The binder covered a mostly helical patch on a VOC family protein from Geomonas. An alanine-rich helix ran through the patch, with a glutamate near one end, a leucine and a neighbouring histidine near the other, and a short strand alongside. The structures and binding outcomes described here were all computed, not measured.

Target sequence: MISRIDHLNIVVRDLEAATAFFALLGFTPGISSALDTGFLEKLTGVRCAGGRFTALHHPGSDLSIELLQFDAGGDPDAGVGIANRIGMRHLAFAVTDIDAEVARLRGHGVQFIGEVQVWQKTGKKLIYFHGPEGILLELAQYPNQ

The starting design, an 82-residue helical minibinder: SREQKRLLREILALQTEMEDPARQGDKGGIAAISRRVFAIFGRLEAHNRAHAAAAIYNVYASPDKEQAVRNFKEVLRELLAQ

Predicted starting complex, target first:
């Protein structure tokens, strides 16, 4: 029986650069380890060199982000940030002041898609942006209750 | 606080250690020191962590790595002076 959603894995080519990116969003590192080739191949089903991972935590959720770097660099995907690709697509972060957070992150060179949008059905505000490797991320502000 | 200043001094020393010209061929050693820096961030109070995180992000994002590292170390020294 599944007891909880445990983590989201994100494969990156530069573990430290990705760690720094998520630190900007308030994540802090937890457990890290190297993964030997034999274990990693049996786990993933692909031929690879070894790898390294770092768990990232945020005080607002028990779900962690797990960054994984394959020693051979992995298999890049030019479409990784394209919003209508079928499959797992983006991770959303809730914020209390989306306009302030967008301005802050833009000041650090974070790339956003367009401007903040309002979903009229609920009043939710949202905007997409790009993270490490060009992955698709979202800021979301929900109406105060 | 004394603990926060101790942690900030440790980050500064580790960053300086990574810049040693003799280490530039030792990518594994540099990565290990970098992991120690990020591990310390989890022990920083919110104000210190926010400033350090913004400055270290620029080390990875900036085209001018040398200037970004100088700026990161300056941010750490400013936090230490408070």
């Amino acid at each position: 029986m599944i007891s909880r959603i445990d983590h989201l894995n994100i494969v990156v080519r530069d573990l430290e650069a990705a760690t720094a990116f998520f630190a900007l969003l308030g994540f802090t590192p937890g457990i890290s380890s190297a993964l030997d080739t034999g274990f990693l191949e049996k786990l993933t089903g692909v031929r690879c060199a070894g790898g390294r991972f770092t768990a990232l935590h945020h005080p607002g959720s028990d779900l962690s982000i797990e960054l994984l770097q394959f020693d051979a660099g992995g298999d890049p995907d030019a479409g990784v940030g394209i919003a209508n690709r079928i499959g797992m697509r983006h991770l959303a972060f809730a914020v209390t002041d989306i306009d302030a957070e967008v301005a802050r992150l833009r000041g650090h060179g974070v790339q956003f898609i367009g401007e903040v949008q309002v979903w009229q059905k609920t009043g939710k505000k949202l905007i997409y942006f790009h993270g490490p490797e060009g992955i698709l991320l979202e800021l979301a502000q929900y109406p105060n209750q | 606080s004394r603990e926060q200043k101790r942690l900030l001094r440790e980050i500064l020393a580790l960053q300086t250690e990574m810049e040693d010209p003799a280490r530039q061929g030792d990518k594994g050693g540099i990565a290990a020191i970098s992991r120690r820096v990020f591990a310390i961030f989890g022990r920083l109070e919110a104000h210190n962590r926010a400033h350090a995180a913004a400055a270290i992000y620029n080390v990875y994002a900036s085209p001018d790595k040398e200037q970004a590292v100088r700026n990161f170390k300056e941010v750490l020294r400013e936090l230490l002076a408070q």

Each mutant was compared with the parent, meaning the best design up to that point. Edited positions always belong to the binder.

The first mutant was F38I, in the binder's second helix, where the phenylalanine lay against target E16, T19 and A20. The predicted loss was large, and the model could not place the mutant reliably. A branched isoleucine probably could not cover these small side chains as a flat ring did.

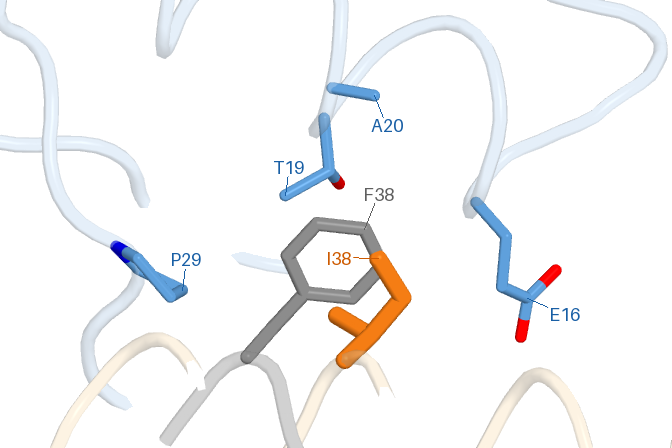
F38I near target E16, T19, A20 and P29, with the old side chain gray, the new one orange and the target's residues blue. The close-ups each come from a single predicted structure, whose polar contacts are dashed; the discussion ignores those that don't recur across predictions.

I11M/F38S/F41W/Y60H changed the same ring and also Y60, which rested on target E16, A17 and A20 from the third helix. I11 and F41 had no consistent partners. This mutant was much less likely to bind, by the model, and had no well-defined position. Losing F38 was a plausible cause, though the edits could not be separated.

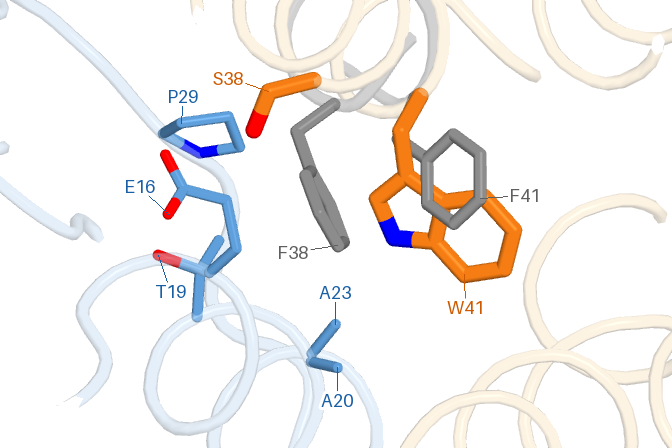
F38S and F41W overlaid on the parent's pose, near target E16, T19, A20, A23 and P29.

Y60H was then tested alone, replacing the tyrosine over target E16, A17 and A20. It was expected to be a weaker binder. Histidine touched the same residues, so the contacts did not explain the drop, although its smaller, more polar ring may have buried less surface.

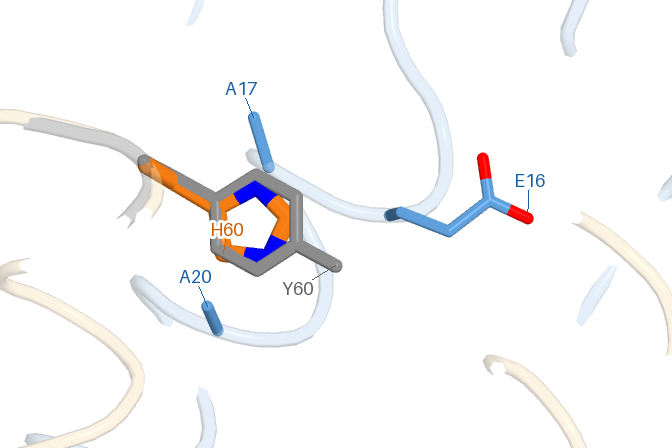
Y60H beside target E16, A17 and A20.

F38N/Y57L replaced both the ring on target E16, T19 and A20 and a third-helix tyrosine that nestled against target A20, F21, L24 and H108. The calculation disfavored it and gave no dependable arrangement. Both edits removed broad aromatic surfaces, and either could have been responsible.

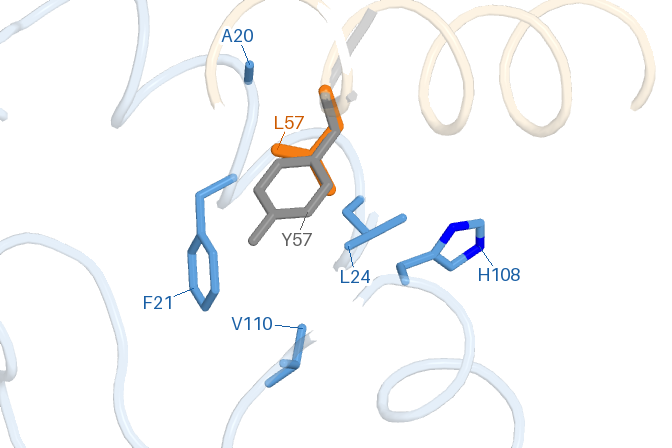
Y57L overlaid on the parent's pose, near target A20, F21, L24, H108 and V110.

A50D put a negative charge on the third helix, at an alanine with no lasting target contact. The prediction was essentially unchanged. The aspartate also stayed clear of the target, which probably explained why it was tolerated.

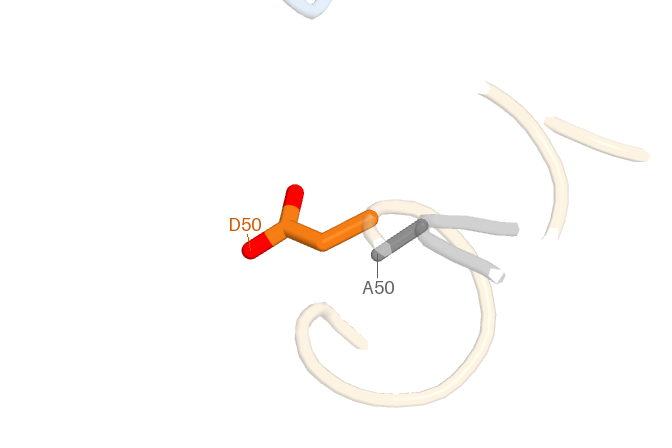
A50D, with no target residue close enough to draw.

R49L/A50D/A54P/Y60H altered the third helix more widely. R49 had leaned on target T28, A50 had been free, A54 had grazed target L24 and H108, and Y60 had covered target E16, A17 and A20. The modelled interface improved, and this became the parent.

L49 only brushed T28, D50 stayed free, P54 sat more firmly against L24 and H108, and H60 kept E16 and A17. Binder A31 and S34 also gained contact with target E16. Since A50D alone had been neutral and Y60H alone unfavorable, the gain probably came from R49L, A54P or the combination.

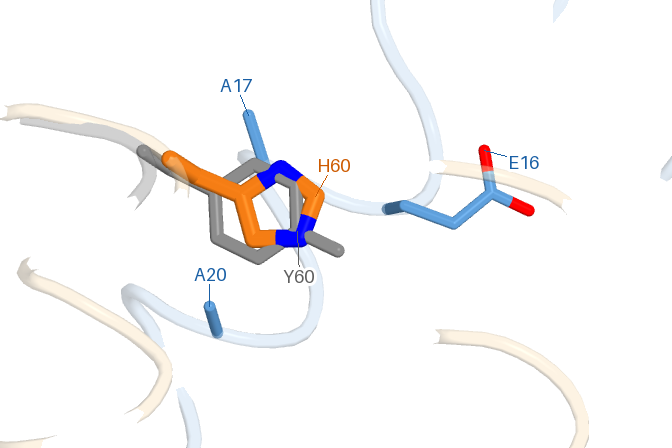
Y60H within the combined mutant, beside target E16, A17 and A20.

F38Y/P54R added a hydroxyl to the ring over target E16, T19 and A20, and swapped the proline at target L24 and H108 for arginine. It was strongly disfavored by the calculation, with no convincing placement. Burying the hydroxyl or fitting a long, charged side chain beside L24 could each have been costly.

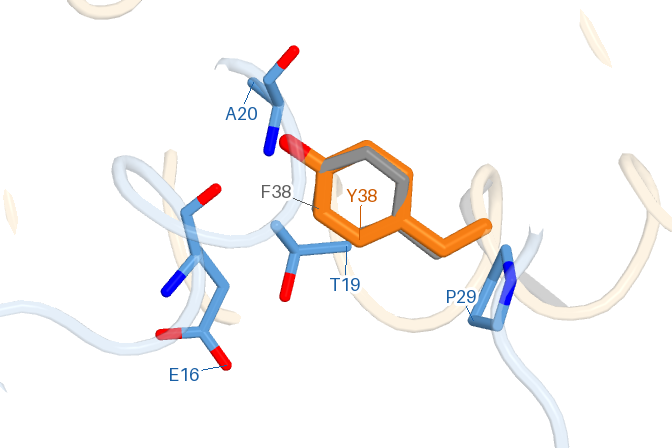
F38Y overlaid on the parent's pose, near target E16, T19, A20 and P29.

A31S/F38L changed two second-helix residues: A31 touched target E16, and F38 touched E16, T19 and A20. A large predicted loss followed, and the binder's position became uncertain. Leucine kept the hydrophobic character, so ring shape may have mattered, but the serine could have contributed too.

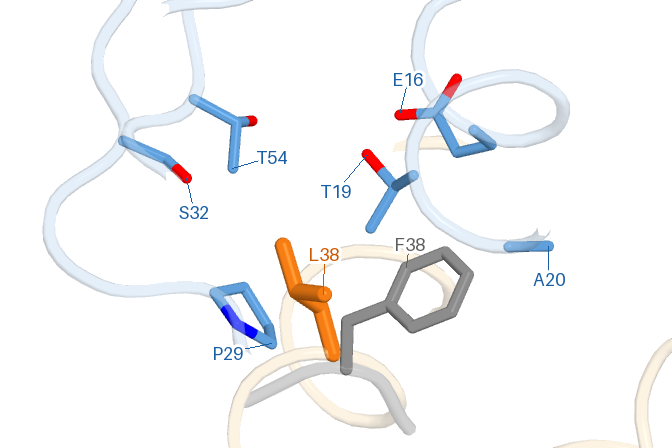
F38L overlaid on the parent's pose, near target E16, T19, A20, P29, S32 and T54.

In F41V/Y57A, the edited residues were F41, which by now contacted target A23 and P29, and Y57, still against target A20, F21, L24 and H108. The mutant was expected to be a much weaker binder, and no trustworthy complex emerged. Shrinking both rings probably stripped hydrophobic cover from both sides of the target helix.

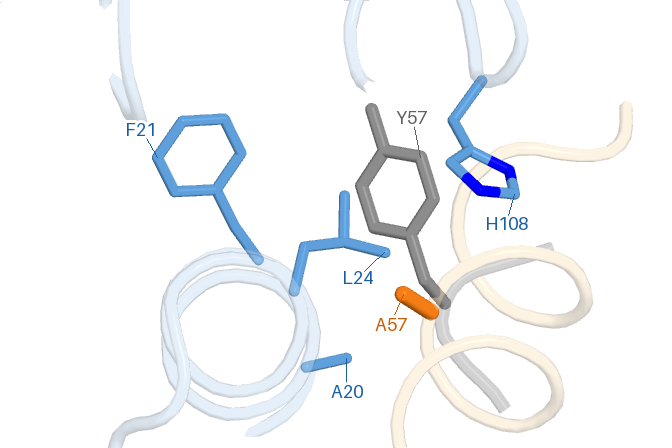
Y57A overlaid on the parent's pose, near target A20, F21, L24 and H108.

S34Y/I56L involved a second-helix serine against target E16 and a third-helix isoleucine that just reached target A20. The modelled interface deteriorated sharply, leaving no clear binding arrangement. Tyrosine may have been too bulky beside E16, although I56L was never tested separately.

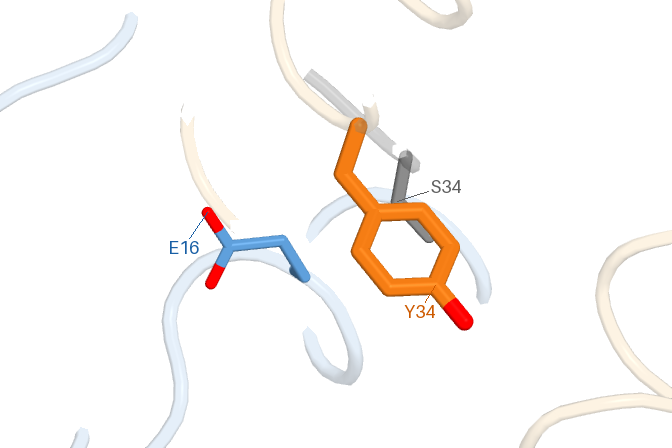
S34Y beside target E16.

F38I was tried again on this parent, where the ring still lay on target E16, T19 and A20. The predicted loss was again large. This time the isoleucine could be placed, touching T19, A20 and P29 but missing E16. That suggested hydrophobicity could not substitute for the ring's reach.

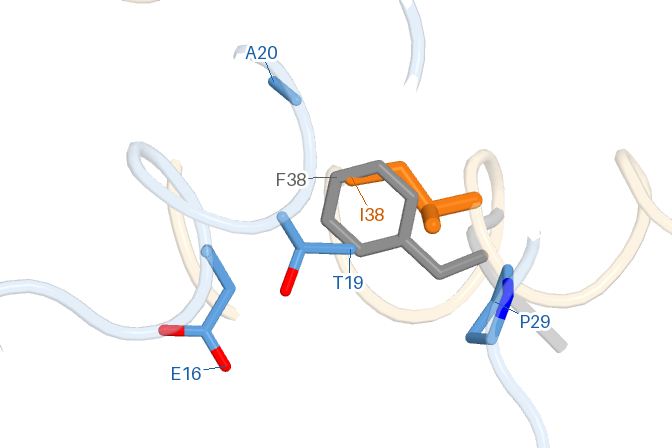
F38I beside target E16, T19, A20 and P29.

N71D changed a fourth-helix asparagine that had no regular target partner. The mutant was far less likely to bind, by the model, which could not settle on a placement. Interface contacts offered no explanation, though the new charge might have disturbed the binder's own fold.

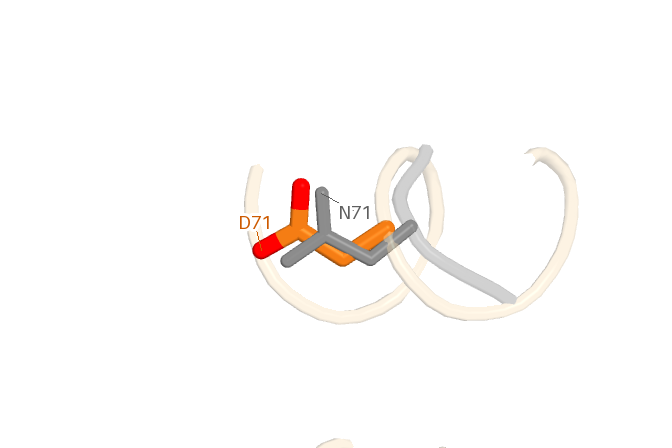
N71D, with no target residue near enough to draw.

G42N added a side chain to a second-helix glycine lying just within reach of target T28. The calculation disfavored it heavily and produced no reliable pose. The helix probably passed too close to the target strand to leave room for asparagine.

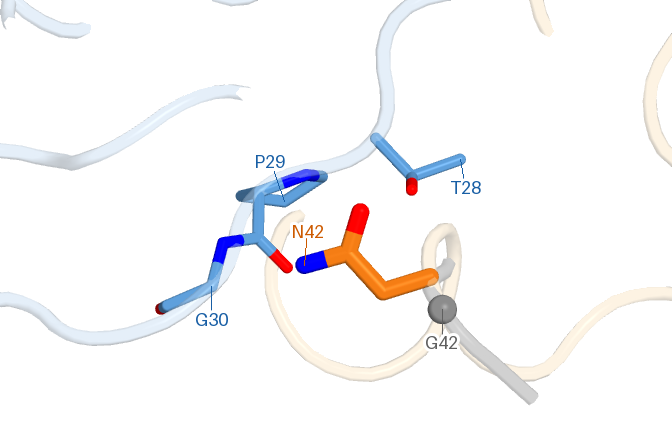
G42N overlaid on the parent's pose, near target T28, P29 and G30.

L49F enlarged the third-helix leucine that skimmed target T28. The result was a predicted gain, and the edit was carried forward. Phenylalanine reached target A23 and G26 as well as T28. Those small residues probably left a shallow surface at the end of the helix that a flat ring could cover better than leucine.

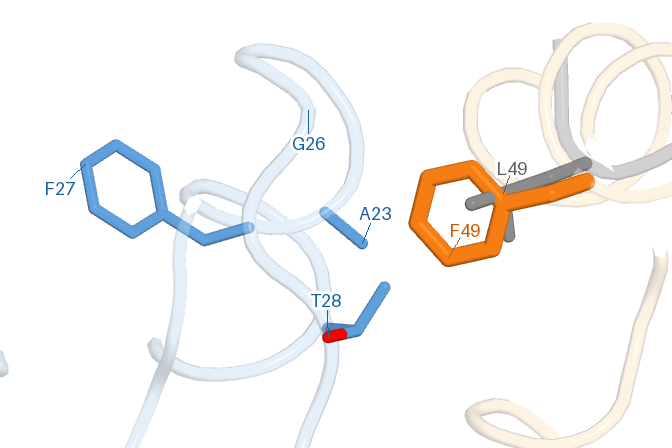
L49F beside target A23, G26, F27 and T28.

I11M/P54A combined a first-helix position away from the interface with the proline against target L24 and H108. This mutant was favored by the calculation and became the parent. M11 made no consistent contact, A54 touched L24 and H108 only lightly, and binder F41 picked up contact with target A23. Alanine suits a helix better than proline, which may have outweighed the looser packing, but neither edit was isolated.

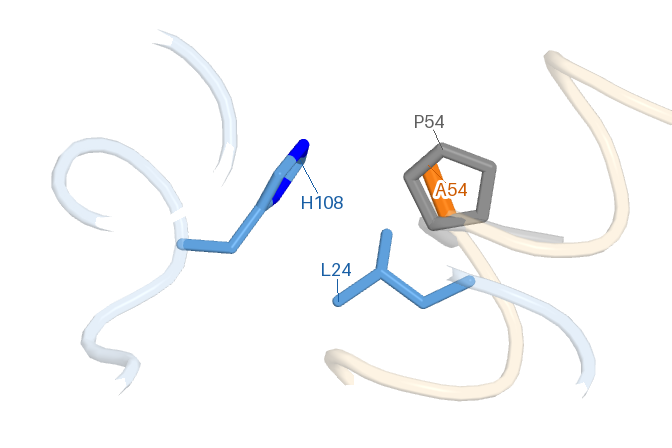
P54A beside target L24 and H108.

A31I/F38W/F49Y/A53L enlarged several interface residues. A31 had touched target E16; F38, target E16, T19, A20 and P29; F49, target A23 and G26; and A53, target A23. It was expected to be a far weaker binder, and its placement was unreliable. Crowding seemed likely, though no single edit could be blamed.

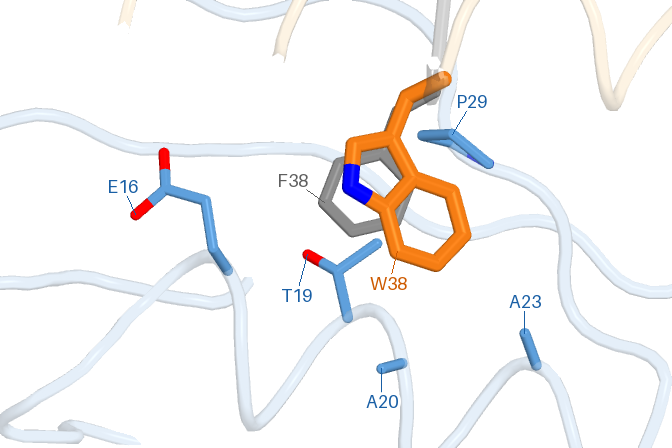
F38W near target E16, T19, A20, A23 and P29.

D20E/F38I lengthened a first-helix aspartate with no stable target contact and replaced the ring spanning target E16, T19, A20 and P29. The modelled interface deteriorated greatly. Binder E20 stayed free, while I38 kept T19, A20 and P29 but again missed E16. Binder S34 also lost E16 and F41 lost P29, although A54 gained H108. The earlier single mutants made F38I the likely cause.

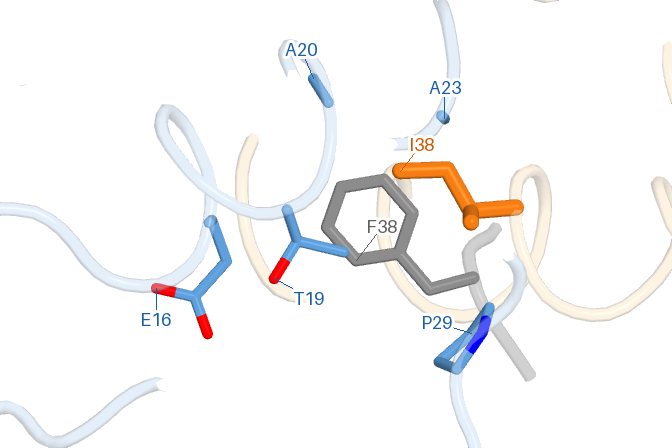
F38I in the double mutant, beside target E16, T19, A20, A23 and P29.

The best design overall came from the I11M/P54A step and differed from the start by I11M/R49F/A50D/Y60H. It was far more likely to bind than the starting design, by the model, and its interface was predicted with confidence.

Its sequence: SREQKRLLREMLALQTEMEDPARQGDKGGIAAISRRVFAIFGRLEAHNFDHAAAAIYNVHASPDKEQAVRNFKEVLRELLAQ

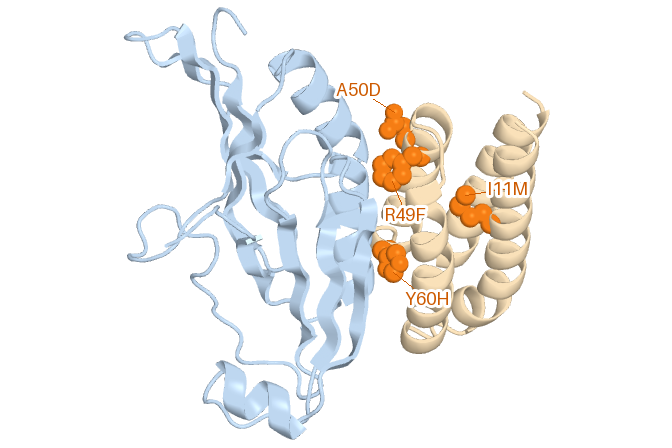
The final complex, with the target pale blue, the binder pale orange and side chains that differ from the start as orange spheres.

The predictions favored flat aromatic side chains around the target's alanine-rich helix. The clearest cases were binder F38, across target E16, T19, A20 and P29, and F49, over target A23 and G26. Binder F41 covered target A23 and P29, and Y57 covered target A20, F21, L24 and H108. Replacing either was always disfavored, but only ever alongside other edits. Binder H60 lay on target E16, A17 and A20, though tyrosine did better in the only direct comparison.

Around those rings, the favored design kept small residues: binder A31 and S34 at target E16, G42 by the target strand, and A53 against target A23. Binder R35 formed a modelled salt bridge with target E16, despite lying near the like-charged target R52. The calculations argued against replacing F38, adding bulk at G42 or making N71 acidic, and, less directly, against enlarging the other small interface residues.